# A helical minibinder against Streptomyces flavin reductase

The starting design is an 86-residue minibinder that lays two helices across a patch of strands and adjoining loops on a Streptomyces flavin reductase. The structures and binding effects described here are all computed estimates, and none has been measured.

Target: MTVHTDTDAPPLTAEAFRSVFRHHAAGVAVVTAHAGRPAGFTATSLSSVAAAPPTLSFSMSTASSSWPVFREASHVGVHILAESQRDLAATFAAGGPDRFAAPTRWRRGPHGVPVLDGVLAWLVCRVEAAVPAGEHRLIVARALTVEPPSGGRPLLYHDRAYARLSEG

Starting design: HLTPLEKAQITLAEAREAKKKTRERFNAREKELESALAAAISAGDGEEAALVAAILENNRGGKSIVMDIFDMYILKYQRKIERLQQ

This is the structural model for those sequences.
Amino acid sequence: MTVHTDTDAPPLTAEAFRSVFRHHAAGVAVVTAHAGRPAGFTATSLSSVAAAPPTLSFSMSTASSSWPVFREASHVGVHILAESQRDLAATFAAGGPDRFAAPTRWRRGPHGVPVLDGVLAWLVCRVEAAVPAGEHRLIVARALTVEPPSGGRPLLYHDRAYARLSEG
Amino acid sequence: HLTPLEKAQITLAEAREAKKKTRERFNAREKELESALAAAISAGDGEEAALVAAILENNRGGKSIVMDIFDMYILKYQRKIERLQQ
């Protein structure tokens, strides 16, 4: 019986790989920062890295219009979106010059970080590192301040669409 | 128009420089916190000493996590460069 190594198989295509990950349901977050101007983007790459010390990560492209702000910012806001906030997620996912104009409701929070209203929960974090990964940066951040969850239900992203938990 | 090898070499160099700067920042903060802890103990301020000690422990733990992440990415790009040179 012949055992094939990884090098004997045809390489997995990027499309085949992505098609599998479309089935991985994810929570929807918006990450915000301020350095000269507010910036933010919708993320589905948010990860809890460790509870002690409280550490999270997210990725972003250096080609993003938000990168110049995030590169300079010392603190970020991380917002877990509620199921009713599909439009807010779409606003921060779309290209456009003014994600922070009406009807977006926000205020300046701790360390000047933009804090979005009505989210399920939010954290203000200190950026600890931006780890280069090609044209992306893995942002590693320490949570400093939290607003406890409001008890609502999360906005989800699955199969290239926004979704919510079933009633039950 | 960079080749994949050139892109990987740039990323590795950027990661090494970012790691060095990040380590220096953690070390400077650690020294600052160690001085603050000593001062709080000297002043008999038990609440401040406990707070600073907790912050110091979190800084040390955070440094360890971040350095490990850098090392994982540096190794990843070293291996990528080796493969691209074959």
């Amino acid at each position: 019986m012949t055992v094939h190594t990884d090098t004997d198989a045809p390489p997995l295509t990027a499309e085949a790989f992505r098609s599998v990950f479309r089935h991985h349901a994810a929570g929807v977050a918006v990450v915000t920062a301020h350095a000269g101007r507010p910036a933010g983007f919708t993320a589905t790459s948010l990860s809890s890295v460790a509870a002690a010390p409280p550490t999270l990560s997210f990725s972003m492209s250096t080609a993003s219009s938000s990168w110049p702000v995030f590169r300079e910012a010392s603190h970020v806001g991380v917002h877990i979106l509620a199921e009713s906030q599909r439009d807010l997620a779409a606003t921060f996912a779309a290209g456009g010059p003014d994600r922070f104009a009406a009807p977006t409701r926000w205020r300046r929070g701790p360390h000047g970080v933009p804090v979005l209203d009505g989210v399920l929960a939010w954290l203000v974090c200190r950026v600890e590192a931006a780890v280069p990964a090609g044209e992306h940066r893995l942002i590693v951040a320490r949570a400093l301040t939290v607003e406890p969850p409001s008890g609502g239900r999360p906005l989800l992203y699955h199969d290239r669409a926004y979704a919510r938990l079933s009633e039950g | 128009h960079l080749t994949p090898l050139e892109k990987a070499q740039i990323t590795l160099a950027e990661a090494r420089e970012a790691k060095k700067k990040t380590r220096e920042r953690f070390n400077a903060r650690e020294k600052e916190l160690e001085s603050a802890l000593a001062a709080a103990i000297s002043a008999g301020d038990g609440e401040e000493a406990a707070l600073v000690a907790a912050i110091l422990e979190n800084n040390r733990g955070g440094k360890s996590i971040v350095m490990d992440i850098f090392d994982m990415y540096i190794l990843k790009y070293q291996r990528k460069i080796e493969r691209l040179q074959q």

On the binder's first helix, Thr11, Glu14, Ala15 and Ala18 gather around target Pro132, while Arg25, Phe26 and Arg29 face target Glu128 and Arg126. On the second helix, Asn58 and Ile65 rest against target Pro53. Binder Ile69, Phe70, Tyr73 and Tyr77 cover a nonpolar stretch of the target made of Ala129, Val131, Ala133, Leu138 and Val140.

Each round edits the best design so far, which I call the reference, and is compared with it.

## The nonpolar centre

Round 1 changes Arg29 to Lys, Ile65 to Gly and Phe70 to Leu. This mutant is predicted to bind far less avidly than the reference. Originally, Arg29 lies near target Arg126, Ile65 touches target Pro53, and Phe70 covers target Ala129 and Val131. The variant cannot be placed reliably, so its contacts are unknown. Lost nonpolar bulk and a helix-loosening glycine are plausible causes, but the edits cannot be separated.

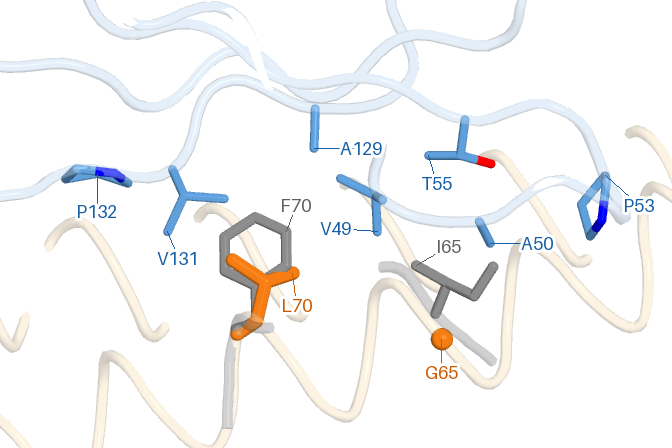
Phe70 to Leu and Ile65 to Gly, overlaid on the earlier pose, with old side chains gray, new ones orange and target residues, including Pro53, Ala129 and Val131, blue. The close-ups each come from a single predicted structure, whose polar contacts are dashed; the text goes by what most predictions agree on, which may be fewer bonds.

Round 2 changes Glu14 to Trp, Gly62 to Leu and Phe70 to Ile. Computationally, this binder compares very unfavorably with the reference. No dependable complex emerges. The edits remove the acid that pairs with target Arg137, take away the ring over target Ala129 and Val131, and add bulk where Gly62 only grazes target Pro53 and Arg142. Any of these could contribute.

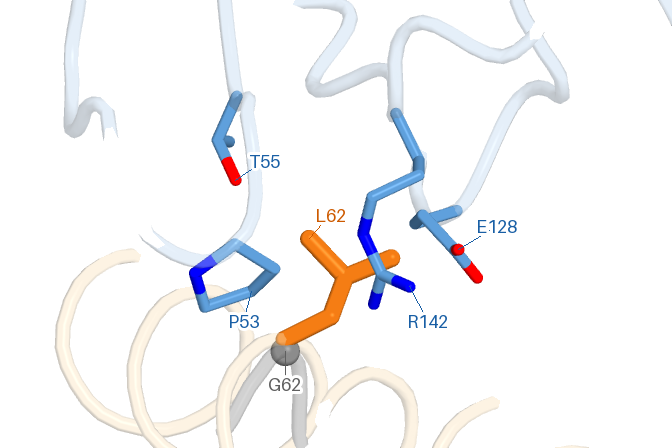
Gly62 to Leu, overlaid on the earlier pose near target Pro53, Thr55 and Arg142.

## Around target Arg142 and Pro132

Round 3 changes Asn58 to Asp. With this edit, predicted binding improves. Asn58 touches target Pro53 and hydrogen bonds through its backbone to target Arg142. Asp keeps the proline contact and forms a salt bridge with that arginine, so the gain probably comes from adding a complementary charge in nearly the same shape. Elsewhere, binder Arg29 now leans on target Arg126 and pairs with target Glu128. This becomes the reference.

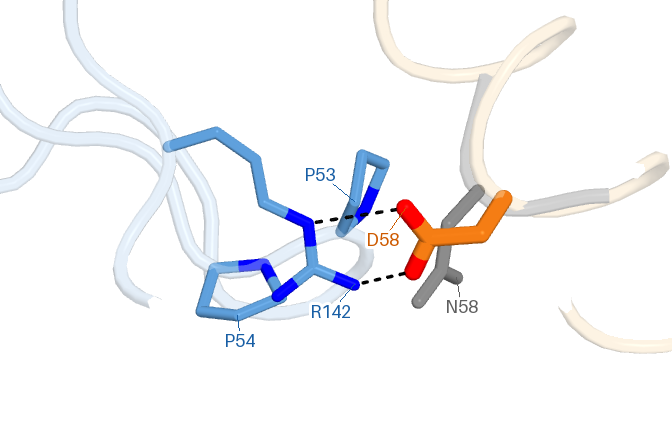
Asn58 to Asp beside target Pro53, Pro54 and Arg142.

Round 4 changes Glu14 to Asn, Asp58 to Asn and Ile69 to Thr. The predicted effect on binding is strongly negative. There is no trustworthy pose to inspect, but the edits neutralize the partners of target Arg137 and Arg142 and put a smaller, polar residue where Ile69 meets target Val140.

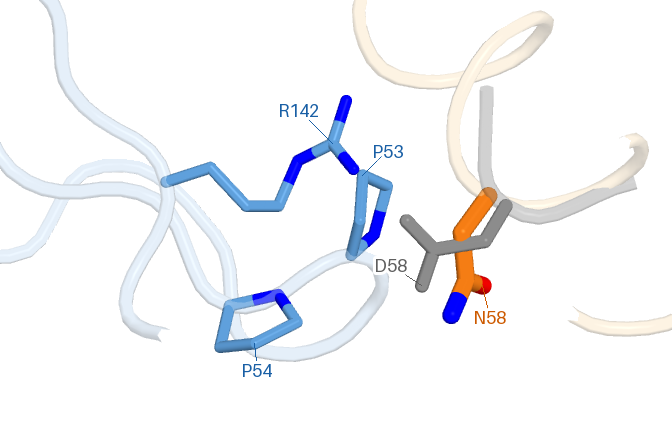
Asp58 to Asn with target Pro53, Pro54 and Arg142.

Round 5 changes Arg25 to Leu, Phe26 to Tyr and Asp58 to Gln. The mutant is expected to bind much less avidly than the reference. In the reference, Arg25 hydrogen bonds to the backbone of target Glu128, Phe26 lies against that residue, and Asp58 pairs with target Arg142. A leucine side chain cannot donate that bond and glutamine has no charge, though the variant's uncertain placement leaves the cause open.

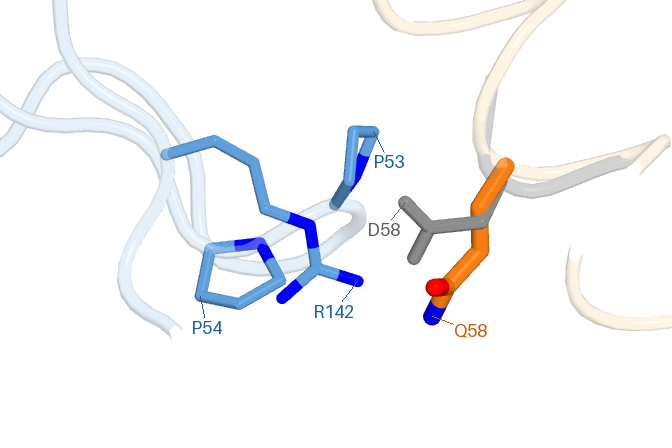
Asp58 to Gln, overlaid on the earlier pose near target Pro53, Pro54 and Arg142.

Round 6 changes Ala18 to Glu. Computationally, this design binds comparably to the reference. Both side chains touch target Pro132, and the added charge finds no partner, which may be why little changes. The reference keeps Ala18.

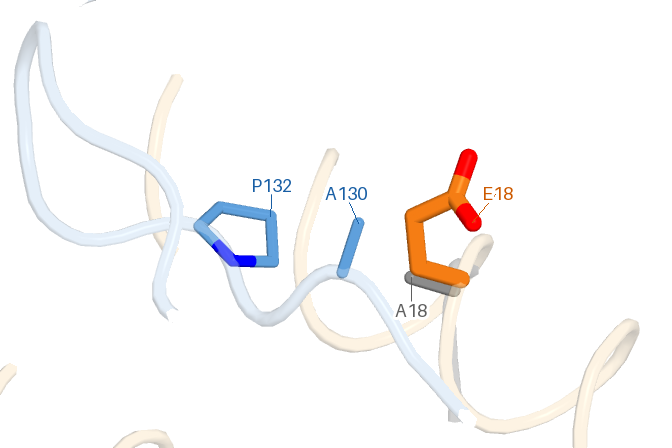
Ala18 to Glu beside target Ala130 and Pro132.

Round 7 changes Ala15 to Leu. With Leu15, modelled binding improves. The position contacts target Pro132 before and after, but leucine presumably covers the nonpolar ring more fully. Nearby, binder Thr11 trades its own contact with that proline for a hydrogen bond to the backbone of target Gly134. Leu15 joins Asp58 in the reference.

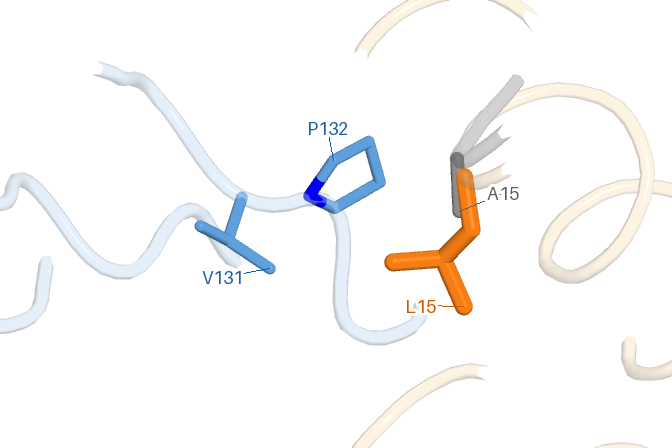
Ala15 to Leu beside target Val131 and Pro132.

Round 8 changes Asp58 to Asn alone. Its computed effect on binding is negative. The salt bridge to target Arg142 gives way to the original backbone hydrogen bond and a contact with target Pro53. This mirrors round 3 and supports the idea that the charge itself matters, so Asp58 stays.

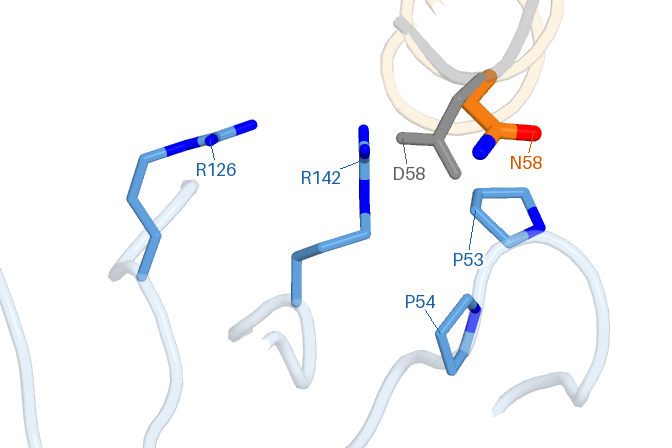
Asp58 to Asn among target Pro53, Arg126 and Arg142.

## The Pro53 loop and Glu128 on the target

Round 9 changes Glu14 to Lys, Asp58 to Leu and Ile65 to Tyr. This mutant is predicted to bind far less avidly than the reference. It has no well-defined position on the target, so we can only reason from chemistry. The acids facing target Arg137 and Arg142 are gone, lysine could repel the former, and tyrosine may crowd the spot where Ile65 meets target Pro53.

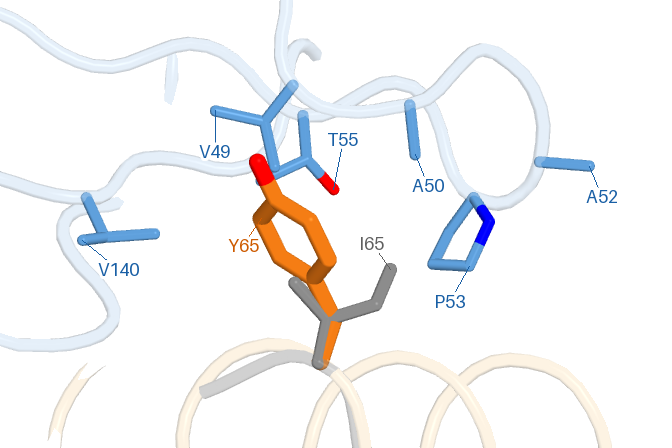
Ile65 to Tyr, overlaid on the earlier pose near target Val49, Pro53, Thr55 and Val140.

Round 10 changes Thr22 to Val, Arg29 to Tyr and Ile65 to Leu. Computationally, the binder compares unfavorably with the reference. Val22 settles against target Ala129, which threonine only brushes, and position 65 shifts from target Pro53 to Val49 and Thr55. Tyr29 makes no lasting contact, so the salt bridge to target Glu128 disappears, and binder Thr11 also loses its hydrogen bond. The polar losses may outweigh the new packing.

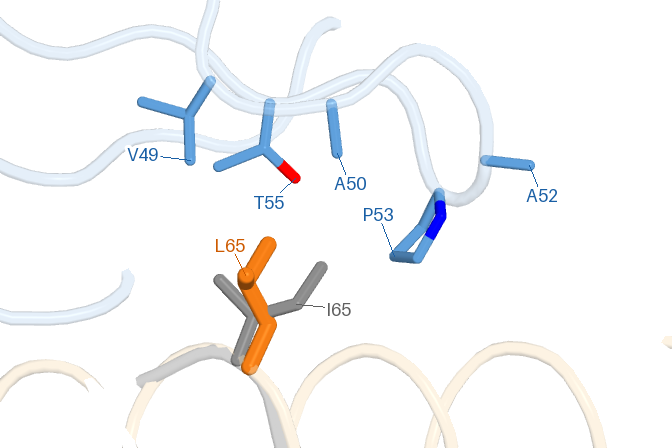
Ile65 to Leu among target Val49, Pro53 and Thr55.

Round 11 changes Phe26 to Asp. With this edit, predicted binding weakens sharply. A ring lying against target Glu128 is replaced by a negative charge close to that glutamate, and binder Thr11 loses its bond to target Gly134. Lost packing and repulsion are both possible explanations.

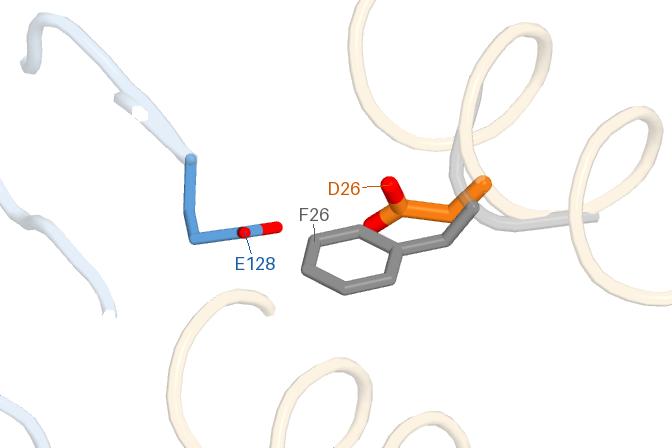
Phe26 to Asp beside target Glu128.

Round 12 changes Phe26 to Val. The modelled effect on binding is strongly negative. Valine hardly reaches target Glu128, and the hydrogen bond from binder Thr11 goes again. Since valine is uncharged, repulsion cannot explain both results. The likelier common cause is loss of the large ring, which can lie along the carbon portion of a glutamate side chain.

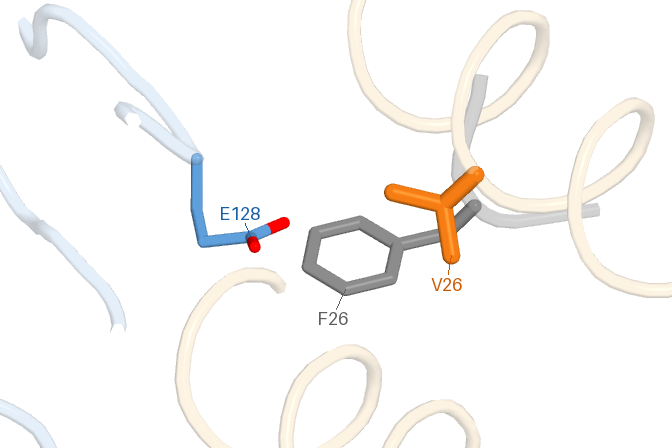
Phe26 to Val beside target Glu128.

## The loop at target Gly134

Round 13 changes Thr11 to Phe, Arg29 to Tyr and Asp58 to Leu. The mutant is expected to bind far less avidly than the reference. Phe11 touches target Gly134 without threonine's hydrogen bond. Tyr29 skims target Arg126 and Leu58 rests on target Pro53, and neither position keeps its salt bridge. Binder Val66 gains contact with target Ala129 and Val140, but binder Phe70 leaves that alanine and binder Tyr77 lets go of target Ala133 and Gly134. The disruption is too widespread to pin on one edit.

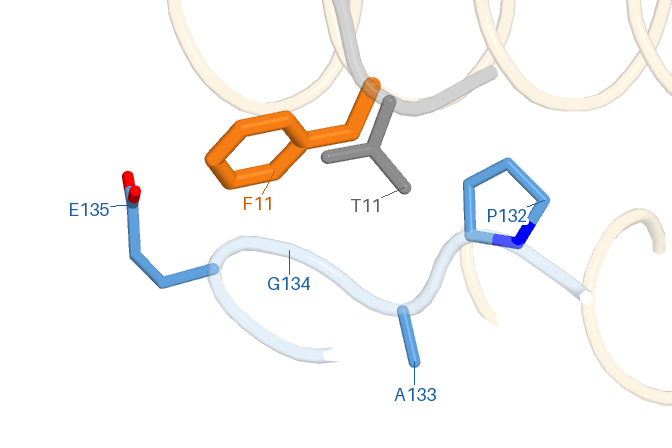
Thr11 to Phe near target Pro132, Ala133, Gly134 and Glu135.

Round 14 changes Thr11 to Glu. Computationally, this binder compares very unfavorably with the reference. Threonine fits against target Ala133 and Gly134 and bonds to the latter's backbone, whereas glutamate only grazes the glycine. Binder Tyr77 also loses contact with target Ala133. A short hydroxyl side chain seems to suit this close approach better than a long, charged one.

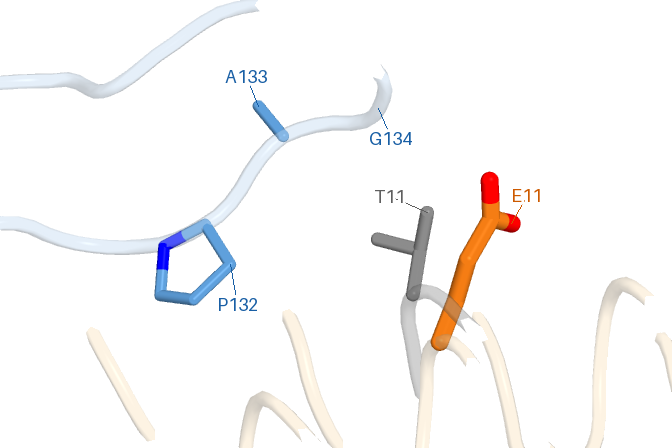
Thr11 to Glu near target Pro132, Ala133 and Gly134.

Round 15 changes Tyr77 to Ala. With Ala77, computed binding weakens greatly. Tyrosine covers target Ala133 and hydrogen bonds to the backbone of target Gly134, while alanine holds on to nothing. Binder Thr11 loses its equivalent interactions too. Taken with round 14, this suggests that Thr11 and Tyr77 steady each other as they grip the loop from separate helices.

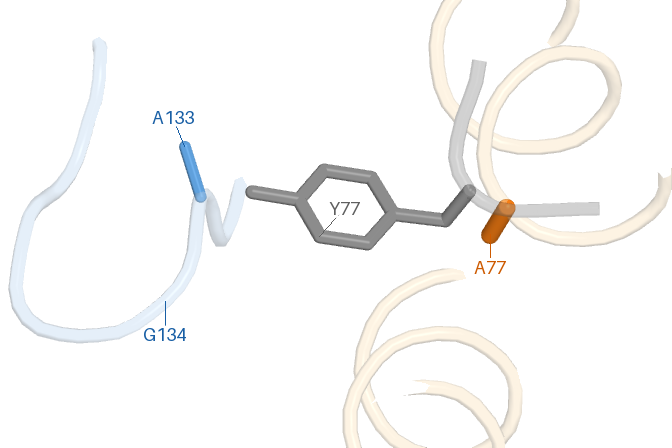
Tyr77 to Ala beside target Ala133 and Gly134.

## The edges of the interface

Round 16 changes Ala18 to Glu, Ile55 to Trp and Arg79 to Gln. The predicted effect on binding is positive. Position 18 still touches target Pro132, and position 79 has no stable contact either way. Trp55, however, lies against target Arg142 and Leu144, where isoleucine makes no lasting contact. A broad indole suits both arginine's flat end and leucine's nonpolar surface. With Glu18 neutral in round 6, Trp55 is a plausible contributor, but no variant isolates it. All three edits enter the reference.

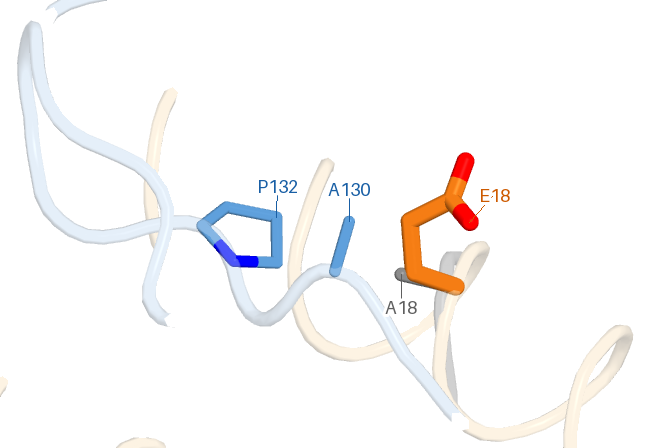
Ala18 to Glu with target Ala130 and Pro132.

Round 17 changes Arg29 to Lys. This mutant is predicted to bind less avidly than the reference. Arg29 pairs with target Glu128 and lies against target Arg126 despite their shared charge. Lysine maintains neither contact, and binder Arg25 loses its bond to the backbone of target Glu128. Arginine's reach and flat guanidinium group apparently offer something that charge alone does not, so Arg29 stays.

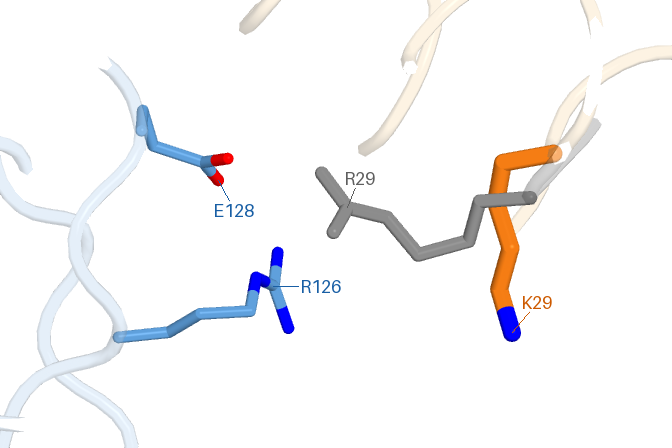
Arg29 to Lys near target Arg126 and Glu128.

## The interface as a whole

The best design comes from round 16 and is predicted to bind far better than the start. It carries Ala15 to Leu, Ala18 to Glu, Ile55 to Trp, Asn58 to Asp and Arg79 to Gln, and its interface is modelled with confidence.

Final design: HLTPLEKAQITLAELREEKKKTRERFNAREKELESALAAAISAGDGEEAALVAAWLEDNRGGKSIVMDIFDMYILKYQQKIERLQQ

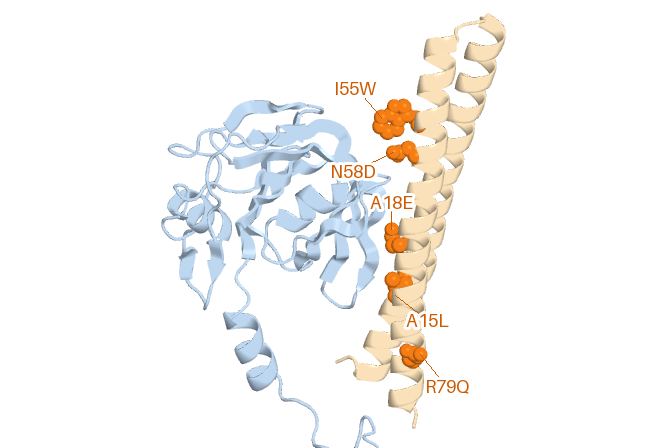
The whole final complex, with the target pale blue, the binder pale orange and side chains that differ from the start as orange spheres.

The predictions favor a binder that holds the target's Gly134 loop with the hydroxyl-bearing Thr11 and Tyr77, covers target Pro132 with a leucine at 15, and meets target Arg142 with an aspartate at 58. Around target Glu128, they favor a large ring at 26 and an arginine at 29. Position 18 accepts alanine or glutamate, and a tryptophan at 55 may usefully extend the interface to target Leu144.

The favored design also keeps Ile65, Ile69, Phe70 and Tyr73 on the target's nonpolar surface, Glu14 paired with target Arg137, and Arg25 bonded to the target's backbone. The evidence for these is weaker, since Tyr73 is never edited and the others change only in combination. The things to avoid, on these predictions, are shrinking the aromatics at 26 or 77, putting a long acid at 11, neutralizing Asp58, and assuming that lysine can stand in for Arg29.